# Antibody edits against octopus domain-binding glutamic acid-rich 3

The target is domain-binding glutamic acid-rich 3 from Octopus, possibly a single domain of the protein: MPVILYSTSVSGCRATKKKIESIKTVLNSKNIEFTEIDISKDVEDKNKMRSLCGNEAALPPQLFNEEEYLGDYDLFYEAVEAQDVKKFLKLE

The starting antibody Fv, with heavy (HC) and light (LC) chains each numbered sequentially: VH: EVQLVESGGGLVQPGGSLRLSCAASGFNFDDYDIHWVRQAPGKGLEWVAYIDPDDGYTSYADSVKGRFTISADTSKNTAYLQMNSLRAEDTAVYYCARDSRKYEAVLAYWGQGTLVTVSS VL: DIQMTQSPSSLSASVGDRVTITCRASQSISYYLAWYQQKPGKAPKLLIYSTSSLLSGVPSRFSGSRSGTDFTLTISSLQPEDFATYYCQQLSEDGERFTFGQGTKVEIK

Modelled complex:
Amino acid sequence: MPVILYSTSVSGCRATKKKIESIKTVLNSKNIEFTEIDISKDVEDKNKMRSLCGNEAALPPQLFNEEEYLGDYDLFYEAVEAQDVKKFLKLE
Amino acid sequence: EVQLVESGGGLVQPGGSLRLSCAASGFNFDDYDIHWVRQAPGKGLEWVAYIDPDDGYTSYADSVKGRFTISADTSKNTAYLQMNSLRAEDTAVYYCARDSRKYEAVLAYWGQGTLVTVSS
Amino acid sequence: DIQMTQSPSSLSASVGDRVTITCRASQSISYYLAWYQQKPGKAPKLLIYSTSSLLSGVPSRFSGSRSGTDFTLTISSLQPEDFATYYCQQLSEDGERFTFGQGTKVEIK
């Protein structure tokens, strides 16, 4: 699956949890397959996410097509509002 | 500046009730989780509950489930802890605290605490 | 639920001493472990998050590390302002509940 979602199962922050669930709900409803990487299980996955984003302070959720950075929740939500999700994900 | 100010502590008899308030300022109140953490005299910290003011989602420690209710009034930037069926072991300083968007899985901001004493 | 056991419960030390405090998890947990400092009559103050990351403004004499389920706070050269009680903290597996260790009191010898 070229679509990759960096997430966390341990955040202590409801806002982060809600953003992650919102993204997953949209992807599932559109039958878009994706790989989920839970950064709470390995700090090297957090480091890779931040490196690929180009932002040492980046927090999940973050979306990629393979190693191409697509954006965060805010950009994904804009694509949802514009009905452009597959284009945003580089699947079209 | 982020500020959290607790109030409403006092002396109450076992079986009684008390409502604590946590007045918040310096941030967008419904964007952050608000927690209560308590500390019995001479003892350690015990997490009690949190609320997400945005959607009203709550979670409680097992020791207080069914007796304590956390709530929030976003128009007043205030969280509340309603404590019912109080017991002597609920005697503590009660702190409110806020999560962080910068540091993961921590309580970065704390109030000064308010003392609740449950005694005959 | 994960339990966090701190040791020692208390210690006596002199200014300049190296102090080590251990927090042991009852099972393997993620790297999301925090350390707090609390002085009498004051709220806890966050020092370290994610095992070893210092908050801005925290002196470099504080450090955090991990070996397996053992997490360690070290103060390399104890200062007068460091006499306090220290707590570790982590989240439950479902991310819904915070858990604190029972605390370690650092006193003047």
């Amino acid at each position: 699956m070229p679509v990759i979602l960096y997430s966390t199962s341990v955040s202590g922050c409801r806002a982060t949890k809600k953003k992650i669930e919102s993204i997953k709900t949209v992807l599932n409803s559109k039958n878009i397959e994706f790989t989920e990487i839970d950064i709470s299980k390995d700090v090297e996955d957090k480091n890779k996410m931040r490196s690929l984003c180009g932002n040492e302070a980046a927090l999940p959720p973050q979306l990629f097509n393979e190693e191409e950075y697509l954006g965060d929740y805010d950009l994904f939500y804009e694509a949802v509002e514009a009905q452009d999700v597959k284009k945003f994900l580089k699947l079209e | 500046e982020v500020q959290l100010v607790e109030s409403g502590g006092g002396l109450v008899q076992p079986g009684g009730s008390l409502r604590l308030s946590c007045a918040a300022s310096g941030f967008n109140f419904d964007d952050y989780d608000i927690h209560w953490v308590r500390q019995a005299p001479g003892k350690g910290l015990e997490w009690v509950a949190y609320i997400d003011p945005d959607d009203g989602y709550t979670s409680y420690a097992d020791s207080v489930k069914g007796r304590f209710t956390i709530s929030a009034d976003t128009s007043k930037n205030t969280a509340y802890l309603q404590m019912n069926s109080l017991r002597a072991e609920d005697t503590a300083v009660y702190y409110c605290a806020r999560d962080s968007r910068k540091y993961e899985a921590v309580l970065a901001y704390w109030g000064q605490g308010t003392l609740v004493t449950v005694s005959s | 639920d994960i339990q966090m056991t701190q040791s020692p419960s208390s210690l006596s030390a002199s200014v300049g001493d190296r102090v080590t405090i251990t927090c042991r998890a009852s099972q393997s947990i993620s790297y999301y472990l925090a350390w707090y400092q609390q002085k009498p009559g004051k709220a806890p103050k966050l020092l370290i998050y994610s095992t070893s990351s210092l908050l801005s403004g925290v002196p470099s004499r504080f450090s955090g590390s991990r070996s397996g389920t053992d997490f360690t706070l070290t103060i390399s050269s104890l200062q007068p302002e460091d006499f306090a009680t220290y707590y570790c903290q982590q989240l439950s597996e479902d991310g819904e509940r915070f858990t604190f260790g029972q605390g370690t009191k650092v006193e003047i010898k």

All complexes described here are computer models, and all binding outcomes are predictions rather than measurements.

## HC Y57D

In the starting design, which serves as the first template, HC Tyr57 of CDR-H2 lies against target Arg14. With aspartate in its place, the modeled complex appears far less stable. The mutant has no reliable docking position. Although aspartate complements arginine in charge, it probably cannot replace the broad surface that an aromatic ring offers.

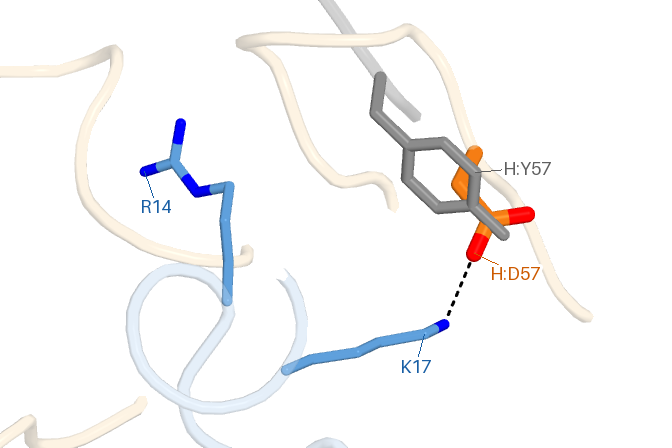
HC Y57D beside target Arg14 and Lys17, with the old side chain gray, the new one orange and target residues blue. Here and below, any dashes link polar atoms that lie close in one sampled model; only those that persist from model to model count as bonds in the text.

## HC D31T

HC Asp31, in CDR-H1, only grazes target Ala15. The model predicts that threonine leaves the interface about as strong as the template's, and the edit is not kept. Thr31 brushes the same alanine, while LC Tyr31 picks up a contact with target Asp42. The negative charge at this peripheral position seems dispensable.

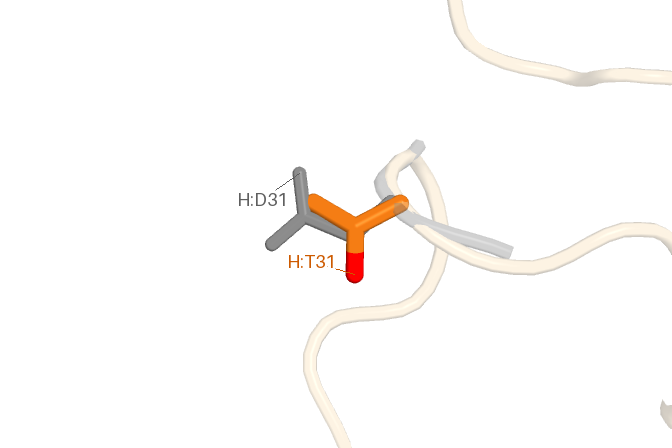
HC D31T, with no target residue close enough to be drawn.

## HC R101Q + LC L91G

HC Arg101 of CDR-H3 sits near the like charge of target Lys19, and LC Leu91 of CDR-L3 rests on target Val10 and Gly12. The predicted outcome of replacing both is far worse, with no dependable binding geometry. Glutamine should relieve any repulsion, but glycine removes a hydrophobic side chain and loosens the backbone. The cost cannot be assigned to either edit alone.

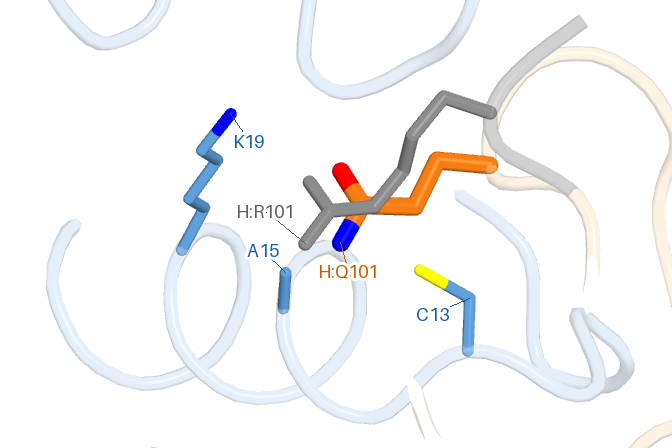
HC R101Q overlaid on the template's pose, near target Cys13, Ala15 and Lys19.

## HC D52Y + LC E96D

HC Asp52 lies against target Arg14 and forms salt bridges with it and Lys18, while LC Glu96 pairs with target Lys17. Carrying both edits, the modeled complex appears about as stable as the template, which stays in place.

The shorter LC Asp96 still reaches Lys17, and HC Tyr52 spreads across target Arg14, Ala15 and Lys18. HC Asp55 gains packing against Lys18, whereas HC Tyr50 loses its contact with Arg14. New packing may roughly offset the lost ion pairs.

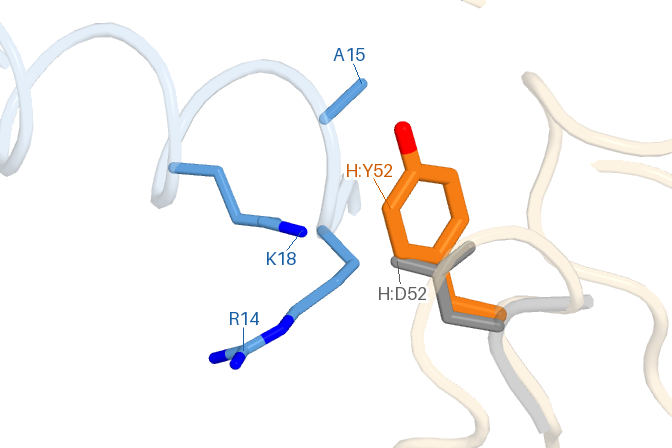
HC D52Y with target Arg14, Ala15 and Lys18.

## HC D31E + HC D55T

This mutant lengthens HC Asp31, at the edge of target Ala15, and replaces HC Asp55, which forms salt bridges with target Arg14 and Lys18. The model predicts a much weaker interface and cannot place the antibody with certainty. Removing a carboxylate from this basic helix is a plausible cause, although the longer glutamate at HC position 31 may also contribute.

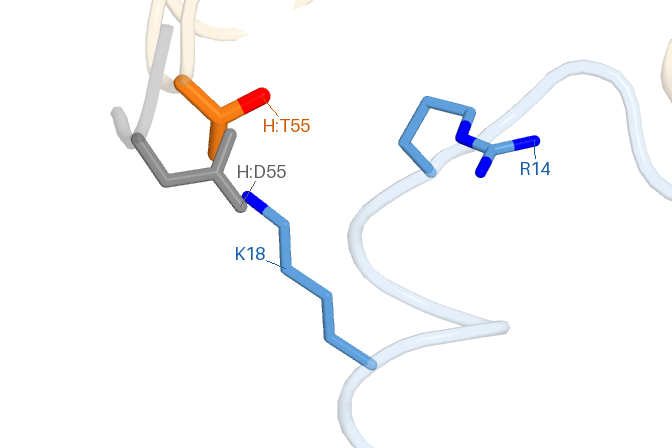
HC D55T with target Arg14 and Lys18.

## HC Y57E

Glutamate now replaces the HC Tyr57 ring that covers target Arg14. The prediction is far worse than for the template, and no convincing pose emerges. As both acidic replacements fare alike, extra reach is apparently no remedy. Arg14 already has HC Asp52 and Asp55 as partners, so another carboxylate may merely crowd like charges while giving up aromatic packing.

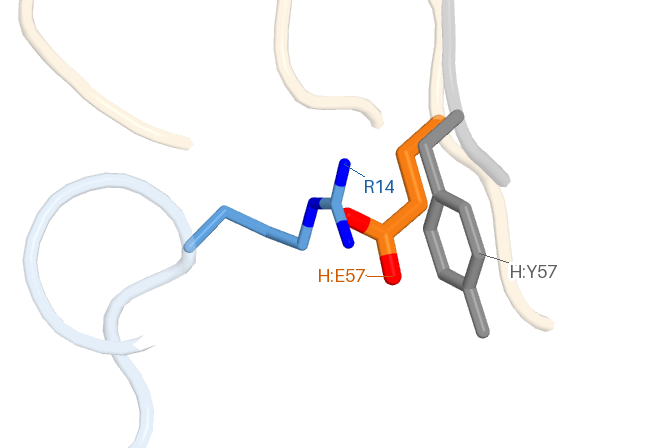
HC Y57E overlaid on the template's pose, beside target Arg14.

## LC L91R

LC Leu91 meets the target loop at Val10 and Gly12. With arginine here, the predicted complex appears far less stable. Its arrangement is too uncertain to yield contacts. A long, charged side chain is probably hard to accommodate against a valine and a glycine, particularly on a target face already rich in positive charge.

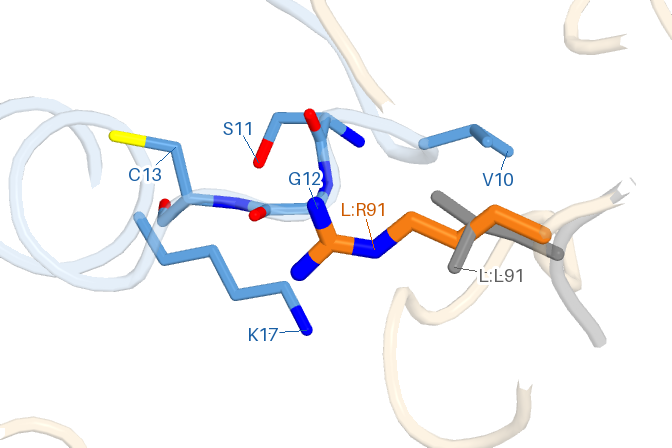
LC L91R overlaid on the template's pose, with target Val10, Ser11, Gly12, Cys13 and Lys17.

## LC Y31D

LC Tyr31 of CDR-L1 hydrogen-bonds to the backbone of target Ile39 and lies across Ile39, Ser40, Val43 and Lys46. The model predicts that aspartate weakens the interface. Asp31 retains only a glancing contact with Val43. The tyrosine probably suits this helical patch because its ring covers nonpolar surface while its hydroxyl can reach the main chain, a combination that aspartate lacks.

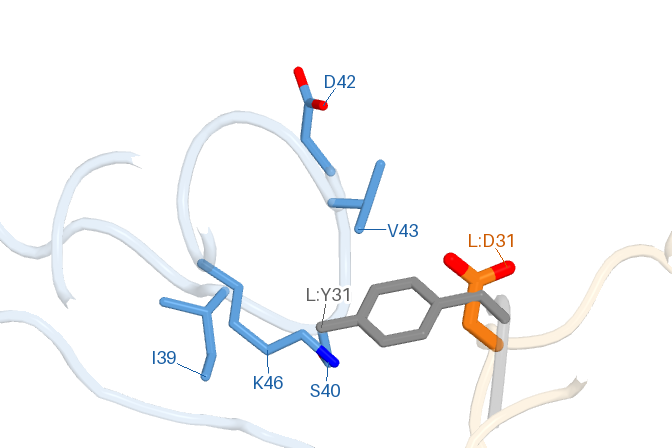
LC Y31D with target Ile39, Ser40, Asp42, Val43 and Lys46.

## HC D99G + HC R101S

Both edits fall in CDR-H3, where Asp99 skims target Gly12 and Cys13 and Arg101 approaches target Lys19. Together they give a far worse prediction.

Gly99 makes no persistent contact, Ser101 just brushes target Leu59, and LC Leu91 loses its packing on target Gly12. The smaller residues may let CDR-H3 change shape. Neither mutant that removes Arg101 benefits overall, but each carries a second edit, so the arginine's own role remains unresolved.

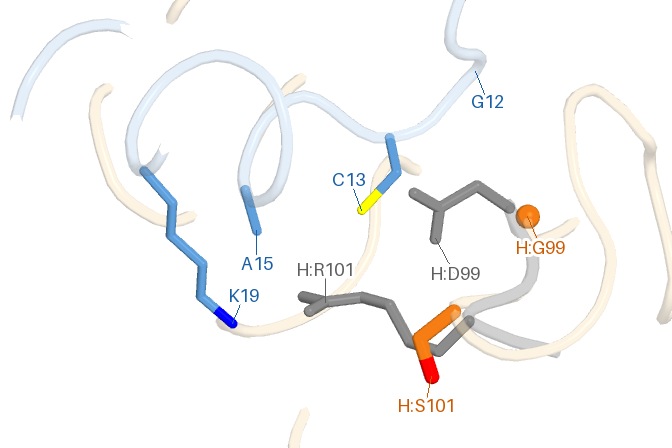
HC D99G and HC R101S with target Gly12, Cys13, Ala15 and Lys19.

## HC D52P

Proline replaces HC Asp52, the salt-bridge partner of target Arg14 and Lys18. The modeled complex appears far less stable than the template and has no well-defined pose. Charge loss alone is an unlikely explanation, since tyrosine was tolerated here alongside LC E96D. Proline offers little compensating surface and may distort the CDR-H2 backbone that positions HC Asp54 and Asp55.

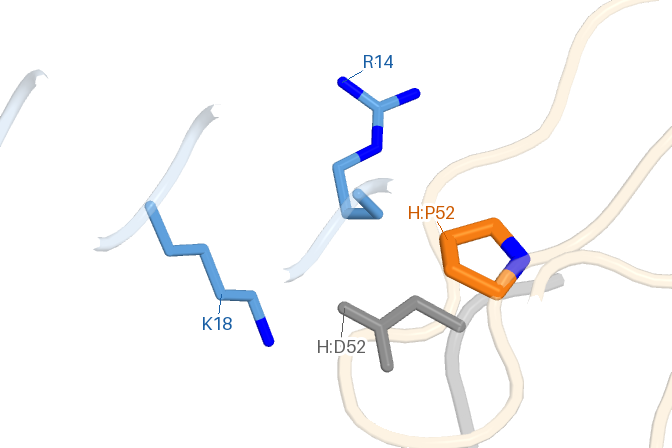
HC D52P with target Arg14 and Lys18.

## LC D94Y

LC Asp94 of CDR-L3 makes only light contact with target Ser9 and Lys17. Tyrosine is predicted to weaken the interface greatly, leaving the docking uncertain. Such faint contacts do not explain so large a change. The aspartate may support the loop's turn or complement Lys17 from a distance, or the ring may simply not fit.

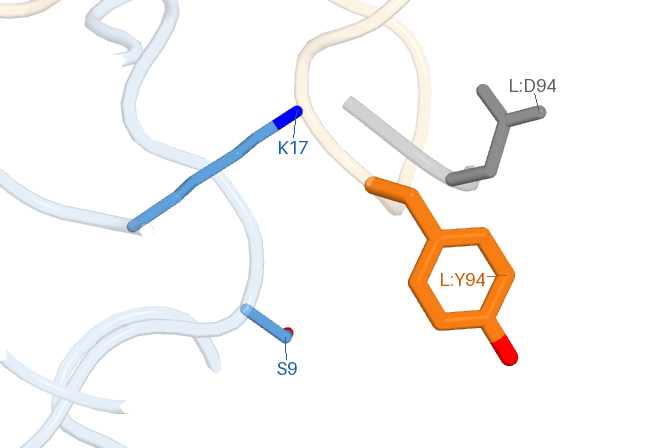
LC D94Y overlaid on the template's pose, near target Ser9 and Lys17.

## LC F98G

LC Phe98 of CDR-L3 rests against target Gly12. With glycine in its place the prediction is far worse, and the model finds no trustworthy binding mode. Because Gly12 has no side chain, a flat ring can approach its backbone closely. Deleting that ring probably leaves a gap, and may also disturb packing between the antibody chains.

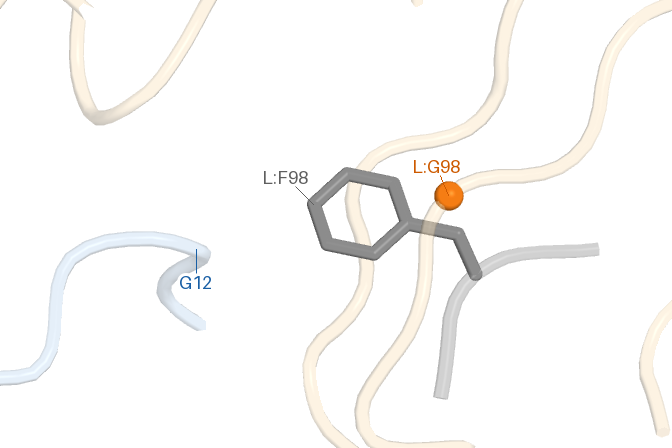
LC F98G with target Gly12.

## LC S30Y + LC S50N

LC Ser30 of CDR-L1 grazes target Ser40, and LC Ser50 of CDR-L2 grazes target Lys46. With both enlarged, the modeled complex appears far less stable. No pose is secure enough to show what the new residues touch. Space around the target helix may be limited, but either edit, or both, could be responsible.

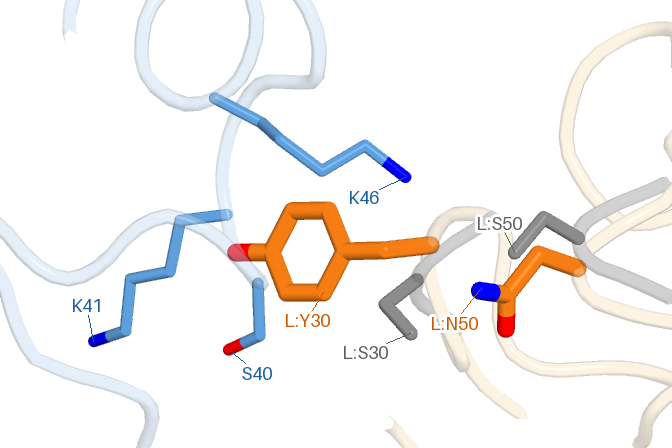
LC S30Y and LC S50N overlaid on the template's pose, with target Ser40, Lys41 and Lys46.

## HC D31W

Tryptophan replaces HC Asp31 at its marginal contact with target Ala15. The model predicts a much weaker interface, without a settled orientation. The original contact offers little explanation. Since threonine was tolerated, bulk is a likelier problem than lost charge, perhaps through an effect on the shape of CDR-H1.

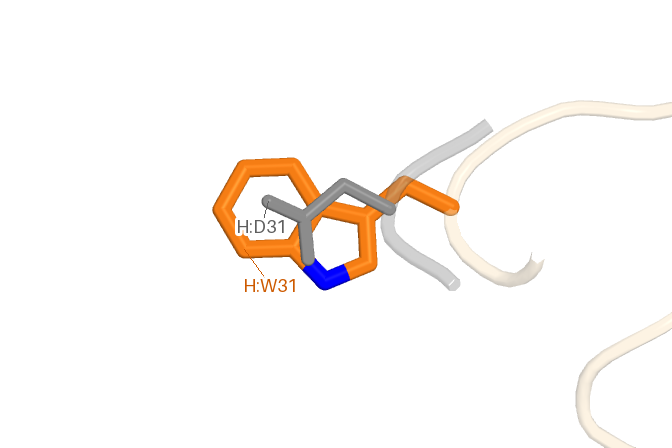
HC D31W, with no target residue within drawing range.

## HC E104D

HC Glu104 of CDR-H3 forms salt bridges with target Lys46 and Arg50 and leans on Leu59. Shortening it to aspartate gives a worse prediction.

Asp104 gives up those partners, instead packing against target Ser11 and hydrogen-bonding to it and to the Gly12 backbone. The main-chain hydrogen bond between HC Ala105 and Ser11 also disappears. The charge is unchanged, so glutamate's advantage is probably its reach.

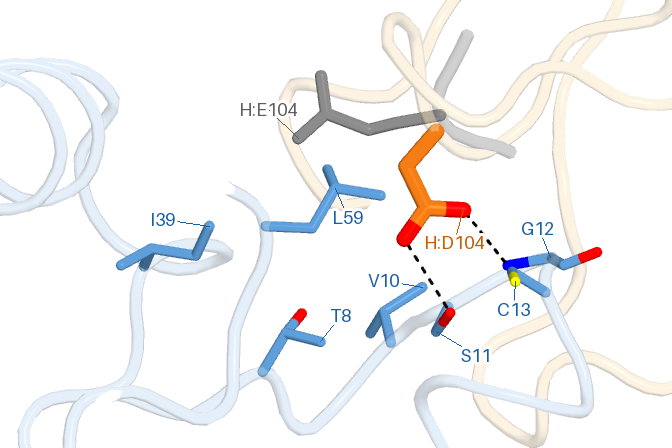
HC E104D with target Thr8, Val10, Ser11, Gly12, Cys13, Ile39 and Leu59.

## HC D31S + LC F98W

This mutant trims HC Asp31, near target Ala15, and enlarges LC Phe98, which lies on target Gly12. The modeled complex appears more stable, and it becomes the new template.

Ser31 has no lasting target contact, while Trp98 keeps the packing on Gly12. LC Leu91 no longer touches that glycine, and HC Ala105 loses its backbone bond to target Ser11. The broader indole may cover the loop better, but neither edit is tested alone, and the contacts do not account for the gain.

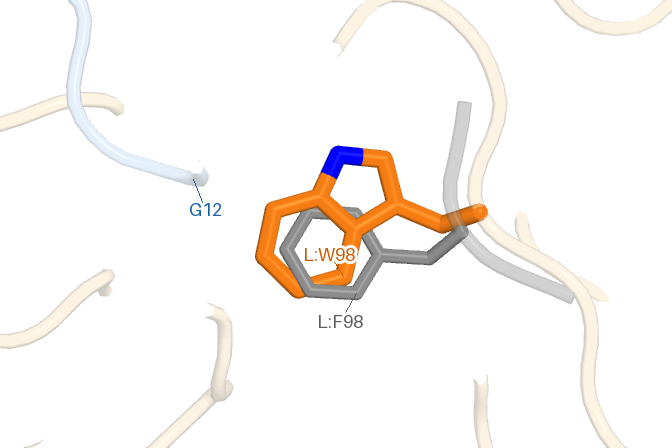
LC F98W with target Gly12.

## LC L91V

In the new template, LC Leu91 packs only against target Val10. The model predicts that valine strengthens the interface, and the edit is carried forward. Val91 preserves the contact, and LC Glu93 now also meets Val10. A compact hydrophobic group may let CDR-L3 settle closer to the target loop. This agrees with the poor predictions for arginine and, less directly, for glycine in a double mutant.

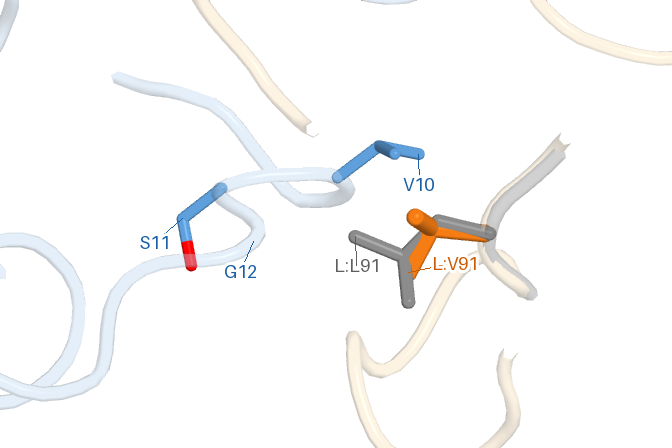
LC L91V with target Val10, Ser11 and Gly12.

## HC D99N

HC Asp99 lightly touches target Gly12 and Cys13. With asparagine the prediction is better, and this edit also joins the template. Asn99 hydrogen-bonds to the Gly12 backbone, and LC Tyr32 gains a hydrogen bond to target Thr8. An amide is nearly the size of a carboxylate but can donate hydrogen bonds as well as accept them, which probably suits an exposed main chain.

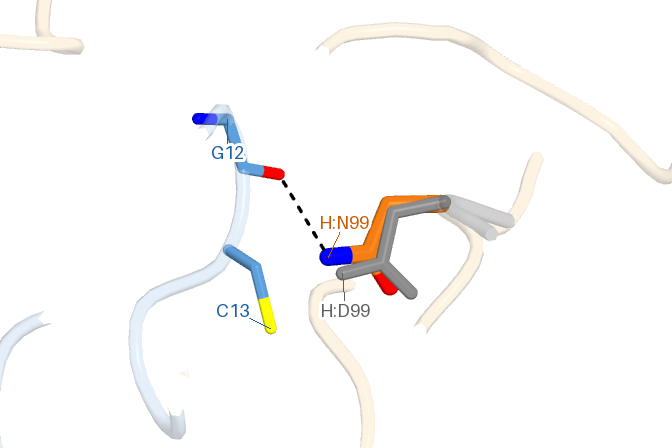
HC D99N with target Gly12 and Cys13.

## The resulting design

The best design carries HC D31S + HC D99N + LC L91V + LC F98W and is predicted to bind far better than the starting antibody.

Its sequence is: VH: EVQLVESGGGLVQPGGSLRLSCAASGFNFDSYDIHWVRQAPGKGLEWVAYIDPDDGYTSYADSVKGRFTISADTSKNTAYLQMNSLRAEDTAVYYCARNSRKYEAVLAYWGQGTLVTVSS VL: DIQMTQSPSSLSASVGDRVTITCRASQSISYYLAWYQQKPGKAPKLLIYSTSSLLSGVPSRFSGSRSGTDFTLTISSLQPEDFATYYCQQVSEDGERWTFGQGTKVEIK

In its confidently modeled interface, HC Ala105 again bonds to the backbone of target Ser11. LC Ser30 and Asp94 make hydrogen bonds involving target Ser40 and Lys17, respectively. HC Glu104 pairs with target Lys46, though no longer with Arg50.

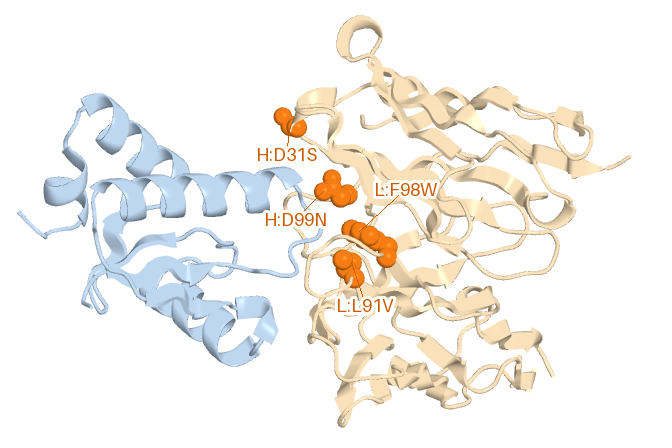
The whole final complex, with the target pale blue, the binder pale orange and side chains that differ from the start as orange spheres.

## What the target asks of a binder

At the basic helix bearing target Arg14, Lys17 and Lys18, the predictions favor acidic partners combined with aromatic cover. HC Asp52, Asp54 and Asp55 and LC Glu96 supply the salt bridges, while HC Asp33, Tyr50 and Tyr57 lie against Arg14. There is some latitude at HC position 52 and LC position 96, where tyrosine and aspartate are tolerated together.

At the target loop from Thr8 to Cys13, they favor close fit and hydrogen bonding: a compact hydrophobe at LC position 91, a large aromatic at LC position 98, a neutral amide at HC position 99 and the retained LC Tyr32. Along the surface from target Ile39 to Lys46, they favor tyrosine at LC position 31 and the full length of glutamate at HC position 104.

The predictions argue against trading contact tyrosines for acids, even beside a positive charge, and against proline at HC position 52, arginine at LC position 91 or glycine at LC position 98. They also disfavor bulky rings at lightly touching sites such as HC position 31 and LC position 94, where a faint contact is no guarantee of spare room.